Interviewer: What is the target?

Designer: A stress responsive A/B barrel domain from Betaproteobacteria. The site is a helical surface mixing hydrophobic and charged side chains.

Interviewer: Here is the target sequence: MKIRHLVLLRFKQDTPASEQARCMRDFAKLADLIEGIVDFEHGANSSPEGLDKGYTHAAIVTFAGPAFRDAYLDHATHLAFVARLKPWLDEVLVFDYGI

And the starting design, a 79-residue minibinder: MSAEERRLEEEFEDLAGLLVLQLDRVLDEDIPSEEQIRELIEAYRRFAEFVERHPQLRRKAGLIMSVLIAEAKERLAAR

Structure prediction before any mutation:
């Protein structure tokens, strides 16, 4: 059973666009560095409805199974990424589901 | 995870984030200023003291530090 790991990111108001882009590139690189990630996609918010609660970006990490998602959460490379992301981040929302 | 554990994780992430930010500032300079070096040392001190008070974070802290050290070595070698 694959896992979709949906991540919504709200960058702080004054975060430079270059730092936002770097954060999303670092996020994408995790798919190359951590076993069990079978797909990665991301994008900037373009929703027009006023229902986005200020979230600026989304990413979906697809894992080959729940064990891979669990190992990813504790992986050193992921933990360093979280630390590097944190100064620029206002809020994060995470939602996982199986397919 | 309890609310208390979540608060500890968030403070840990904030301190680790400040450490990474200050490390990157220093590594971006050929010759960092004394002020930049002092700020990095202070960020490390705060991070290390928090981990000392919360031993359950030591493994996670060690994992982060090993990645930061390896990345720093690569960046310095590329000069």
């Amino acid at each position: 059973m694959k896992i979709r790991h949906l991540v919504l990111l709200r960058f702080k108001q004054d975060t430079p666009a270059s730092e936002q882009a770097r954060c999303m590139r670092d996020f994408a690189k995790l798919a190359d560095l951590i076993e069990g990630i079978v797909d990665f996609e991301h994008g900037a918010n373009s929703s027009p409805e006023g229902l986005d609660k200020g979230y600026t970006h989304a990413a979906i990490v697809t894992f080959a199974g729940p064990a891979f998602r669990d190992a990813y959460l504790d992986h050193a490379t992921h933990l360093a990424f979280v630390a590097r992301l944190k100064p620029w981040l206002d809020e994060v929302l995470v939602f996982d589901y199986g397919i | 995870m309890s609310a208390e554990e979540r608060r500890l994780e968030e403070e840990f992430e904030d301190l680790a984030g400040l450490l990474v930010l200050q490390l990157d500032r220093v590594l971006d300079e050929d010759i960092p200023s004394e002020e930049q070096i002092r700020e990095l040392i202070e960020a490390y001190r705060r991070f290390a003291e928090f981990v000392e008070r919360h031993p359950q974070l030591r493994r996670k802290a060690g994992l982060i530090m090993s990645v930061l050290i390896a990345e720093a070595k690569e960046r310095l070698a590329a000069r």

How do they meet?

Designer: Binder helices 1 and 3 lie against the target between D74 and W88. All structures here are computed, and each mutation's effect is inferred from a prediction rather than measured.

Interviewer: What happens to binding in the V20L mutant?

Designer: It likely drops sharply. The binder's V20, on helix 1, rests against target A83 and R84. Leucine also reaches A80, but neighbouring L21 loses target P87, suggesting that the longer side chain displaces the helix.

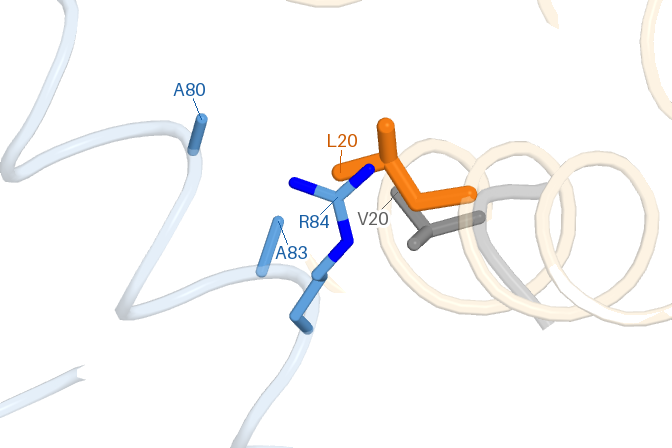
V20L beside target A80, A83 and R84, with the old side chain gray, the new one orange and target residues blue. Only one of the repeated predictions is pictured each time, with dashes for its possible hydrogen bonds; a bond that most other predictions lack is treated as absent in the text.

Interviewer: Is D14Q with G17M likely to harm binding?

Designer: Yes, likely severely, and no reliable binding arrangement emerges. On helix 1, D14 forms a salt bridge with target K86, while G17 grazes A83, K86 and P87. Lost charge or added bulk could be responsible.

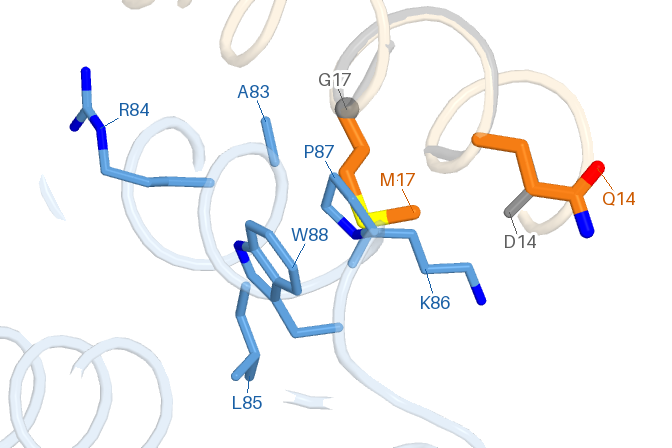
D14Q and G17M laid onto the parent's pose, near target A83, R84, K86 and P87.

Interviewer: Would you expect E10I with L21Y to destabilise the complex?

Designer: Yes, it is likely destabilised. On helix 1, E10 only brushes target K86, and isoleucine makes no lasting contact. L21 lies against target P87 and W88, whereas tyrosine keeps only W88. It may fit less well, though either mutation could contribute.

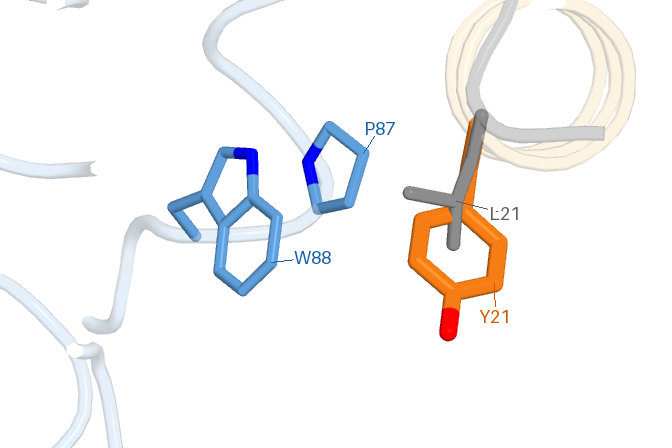
L21Y beside target P87 and W88.

Interviewer: What does V67A with E71R do to binding?

Designer: Predicted binding falls steeply, and the binder's placement becomes uncertain. On helix 3, V67 covers target A76 and A80, and E71 pairs with R84. Alanine offers less hydrophobic surface and arginine could repel R84, but their effects can't be separated.

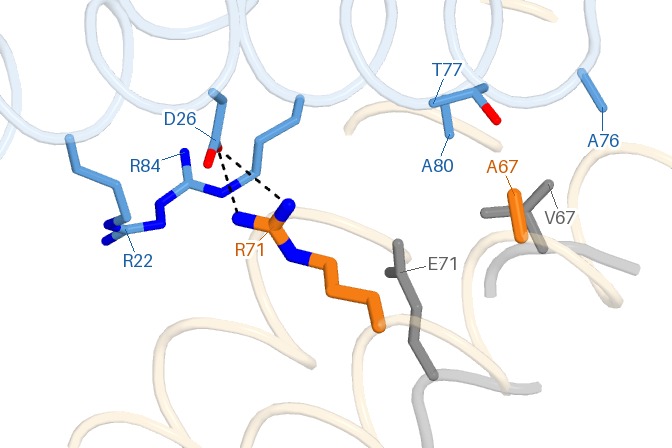
V67A and E71R near target A76, A80 and R84.

Interviewer: Is E10D with V26L likely to be harmful?

Designer: No, likely beneficial, and this mutant becomes the parent sequence. The shorter aspartate turns a glancing contact with target K86 into a salt bridge. Position 26, also on helix 1, has no consistent target contact either way. The bridge is a plausible explanation, but leucine could help within the binder.

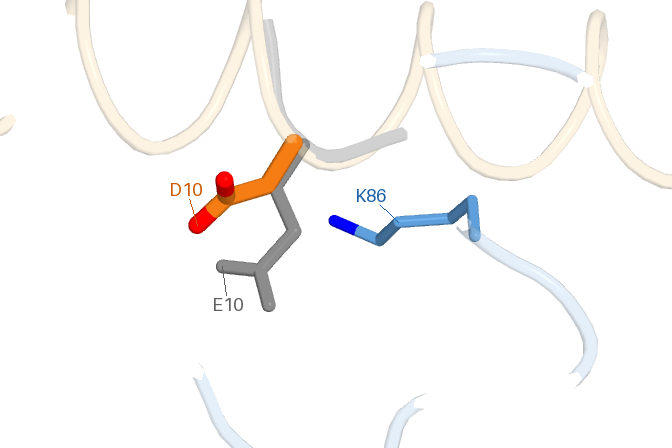
E10D beside target K86.

Interviewer: Would L63F with L68M destabilise the complex?

Designer: Yes, likely greatly, with no dependable pose predicted. On helix 3, L63 nestles against target A76 and L79, while L68 skims R84. A rigid ring may not fit where leucine does, though methionine could share the blame.

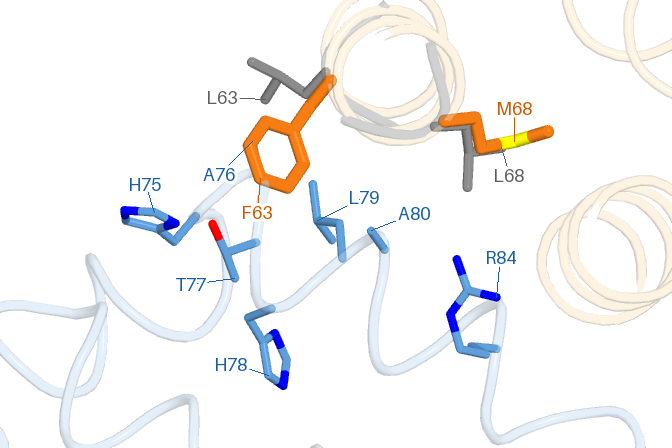
L63F and L68M laid onto the parent's pose, near target A76, L79 and R84.

Interviewer: How does binding respond to G17A with E71L?

Designer: It likely falls a long way, leaving the pose uncertain. Alanine adds a methyl where glycine passes close to target A83 and P87, and leucine cannot form E71's salt bridge with R84. Either could matter, since neither position is changed alone.

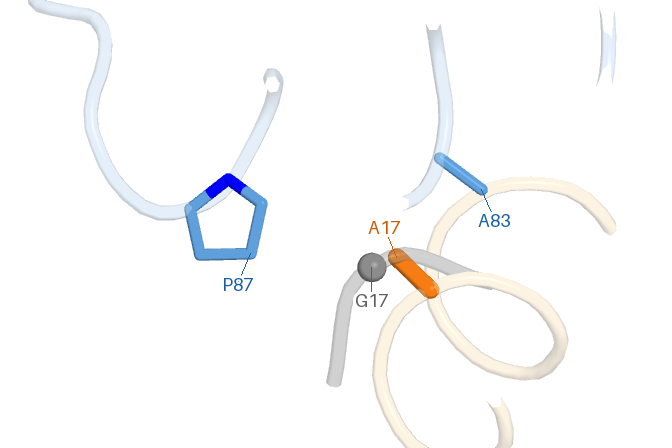
G17A beside target A83 and P87.

Interviewer: Is E13T with L68T likely to hurt binding?

Designer: Yes, likely badly, and the binder finds no convincing position. E13, on helix 1, lies against target V82 and K86 and pairs with the lysine's charge. Threonine is shorter and uncharged, and at 68 it replaces a hydrophobic side chain near target R84. Both substitutions may also weaken their helices.

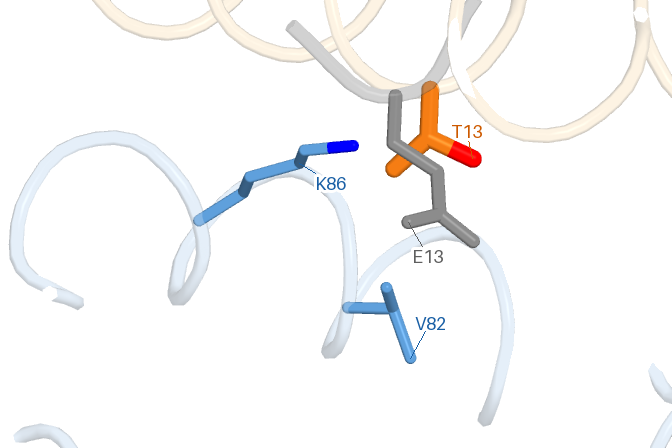
E13T beside target V82 and K86.

Interviewer: Would you expect L63V to destabilise the complex?

Designer: Yes, likely by a wide margin. Leucine spans target A76 and L79, but valine reaches only A76. This helix 3 position seems to need leucine's reach to cover both.

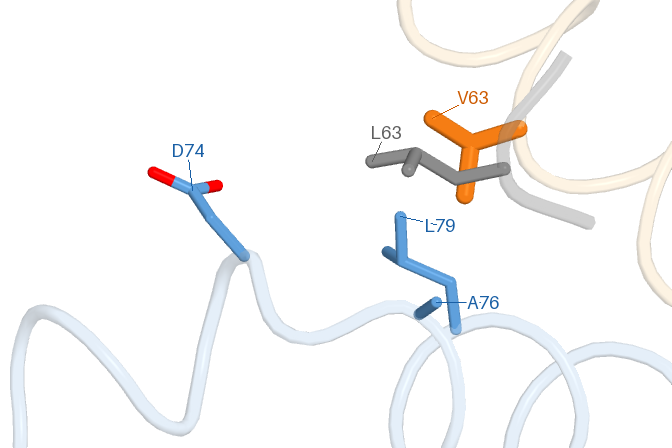
L63V near target D74, A76 and L79.

Interviewer: What happens to binding with A16L?

Designer: It likely drops sharply. On helix 1, alanine just grazes target A83, whereas leucine presses against it. Binder I64 gains target A80 and V67 gains T77, but D10 loses its K86 bridge, E13 loses V82 and L63 loses A76. Binder R75 also approaches the like-charged target R22. The added bulk appears to shift the whole interface.

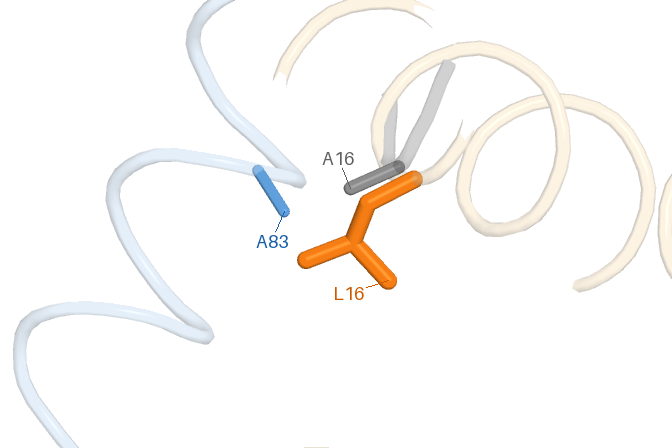
A16L beside target A83.

Interviewer: Is E13D likely to be harmful?

Designer: Yes, likely very harmful. Aspartate still touches target K86 but loses both the salt bridge and the contact with V82. The charge is unchanged, so being one carbon shorter probably matters.

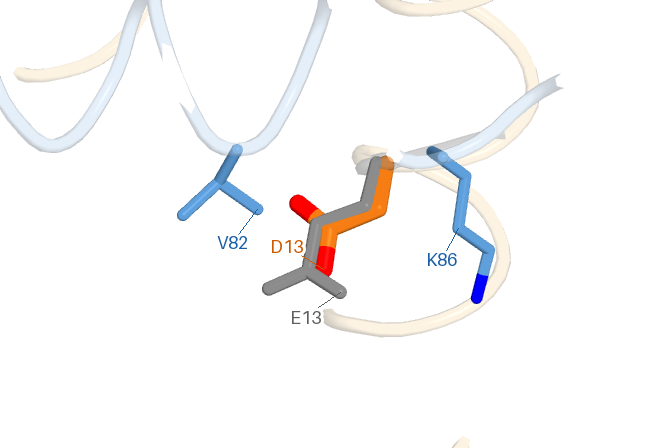
E13D beside target V82 and K86.

Interviewer: Would D14R destabilise the complex?

Designer: Yes, likely severely. Aspartate's salt bridge with target K86 gives way to a faint contact, and binder D10 loses its bridge too. A positive side chain probably repels the lysine from this acidic stretch of helix 1.

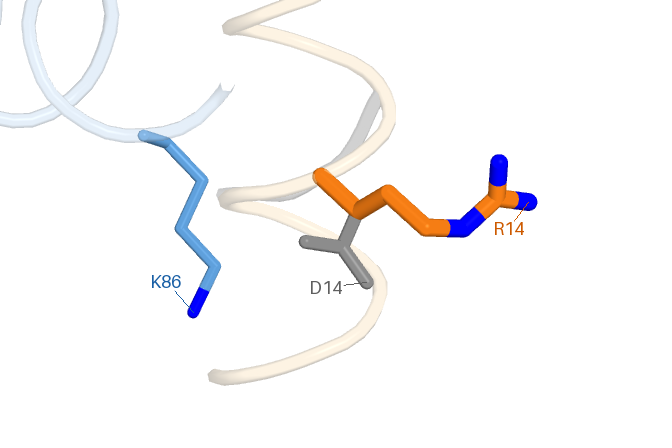
D14R beside target K86.

Interviewer: What does V20T do to binding?

Designer: It likely goes down a great deal. Threonine keeps target R84 but loses A83, and binder L21 loses P87. It resembles valine in shape, with a hydroxyl replacing a methyl. Together with V20L, this suggests that both size and hydrophobicity matter.

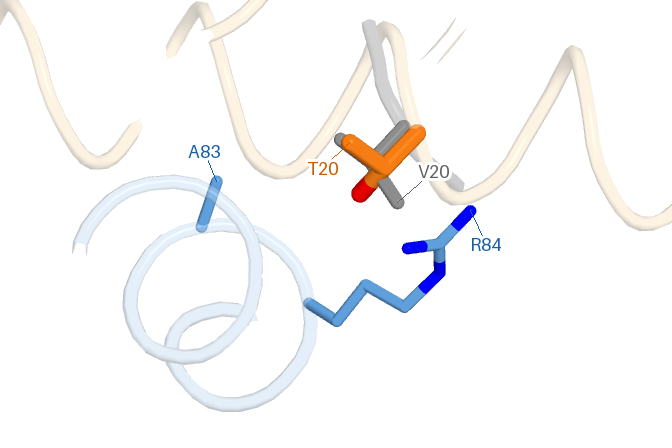
V20T beside target A83 and R84.

Interviewer: Is E13P likely to harm binding?

Designer: Yes, likely greatly. Proline touches target K86 but loses V82 and the salt bridge, and D10's bridge goes too. Lacking a backbone amide hydrogen, proline may also distort helix 1.

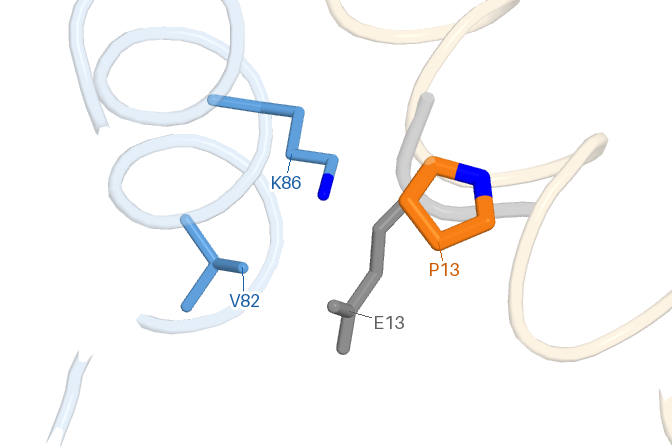
E13P beside target V82 and K86.

Interviewer: Would you expect A16F to destabilise the complex?

Designer: Yes, a large loss of stability is predicted, with no reliable pose. As with leucine, there seems to be too little room where alanine faces target A83.

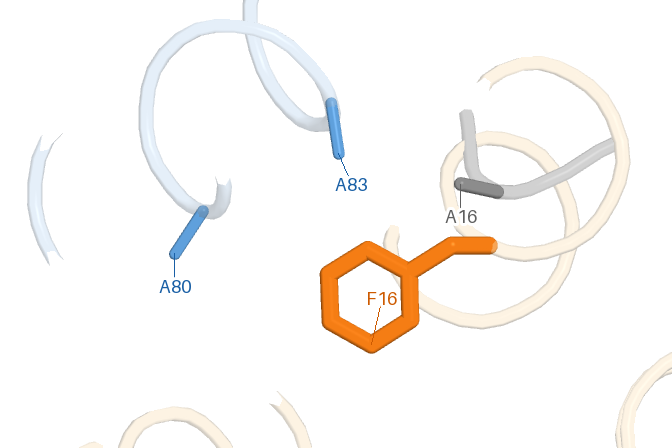
A16F near target A80 and A83.

Interviewer: What happens to binding in the E13F mutant?

Designer: It likely goes up, and this becomes the parent sequence. Phenylalanine gives up the salt bridge but keeps contact with target V82 and K86 and adds L79 and A83. Covering that hydrophobic patch apparently outweighs the lost charge pair.

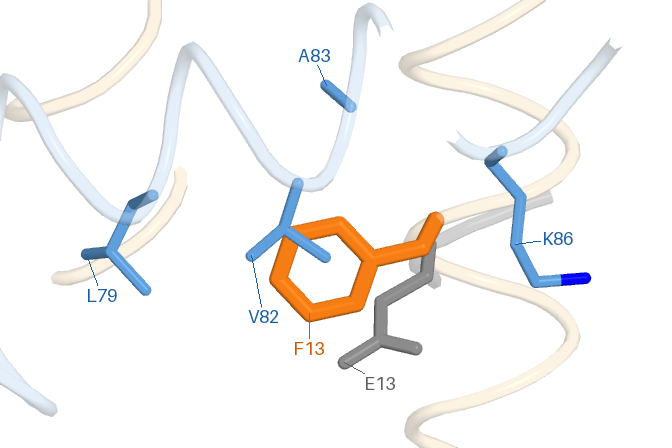
E13F beside target L79, V82, A83 and K86.

Interviewer: Is F13M likely to be harmful?

Designer: Yes, predicted binding weakens. Methionine retains target V82, A83 and K86 but misses L79. Though hydrophobic, its slender chain seems to cover the patch less fully than the ring.

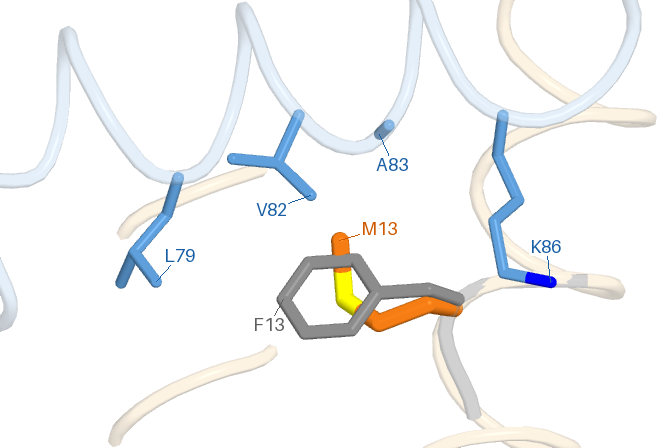
F13M beside target L79, V82, A83 and K86.

Interviewer: Which design comes out best?

Designer: The one carrying E10D, E13F and V26L, with a confidently modelled interface and predicted binding far better than at the start. Its sequence is: MSAEERRLEDEFFDLAGLLVLQLDRLLDEDIPSEEQIRELIEAYRRFAEFVERHPQLRRKAGLIMSVLIAEAKERLAAR

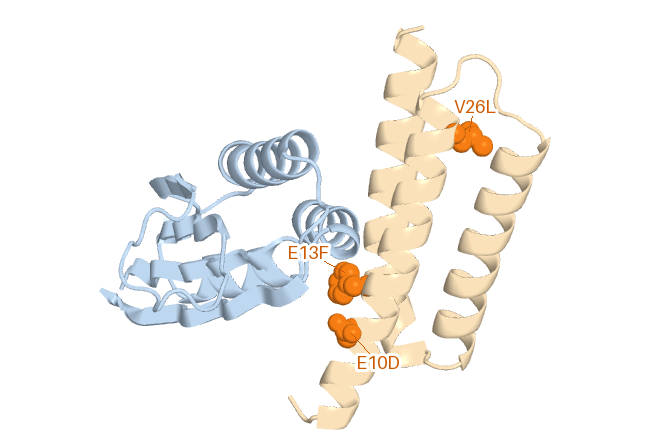
The final complex, target pale blue and binder pale orange, with side chains that differ from the start as orange spheres.

Interviewer: So what does this target want from a binder?

Designer: The predictions favor hydrophobic side chains of well-matched size, flanked by acids. Binder position 13 does best with phenylalanine across target L79, V82, A83 and K86. Valine suits 20, against R84, and leucine suits 63, over A76 and L79. L21 covers P87 and W88, V67 covers A76 and A80, and K60 and I64 lie against L79, though those positions are changed only in pairs or not at all.

Binder D14 pairs with target K86, and D24 and E71 with R84. D10 arrives together with L26, and its bridge is not evident in the final model, so its role is less certain.

The predictions argue against bulk at 16, a positive charge at 14, short side chains or proline at 13, a larger or polar residue at 20, and a shorter one at 63. Keeping G17 is prudent, although the evidence comes only from double mutants.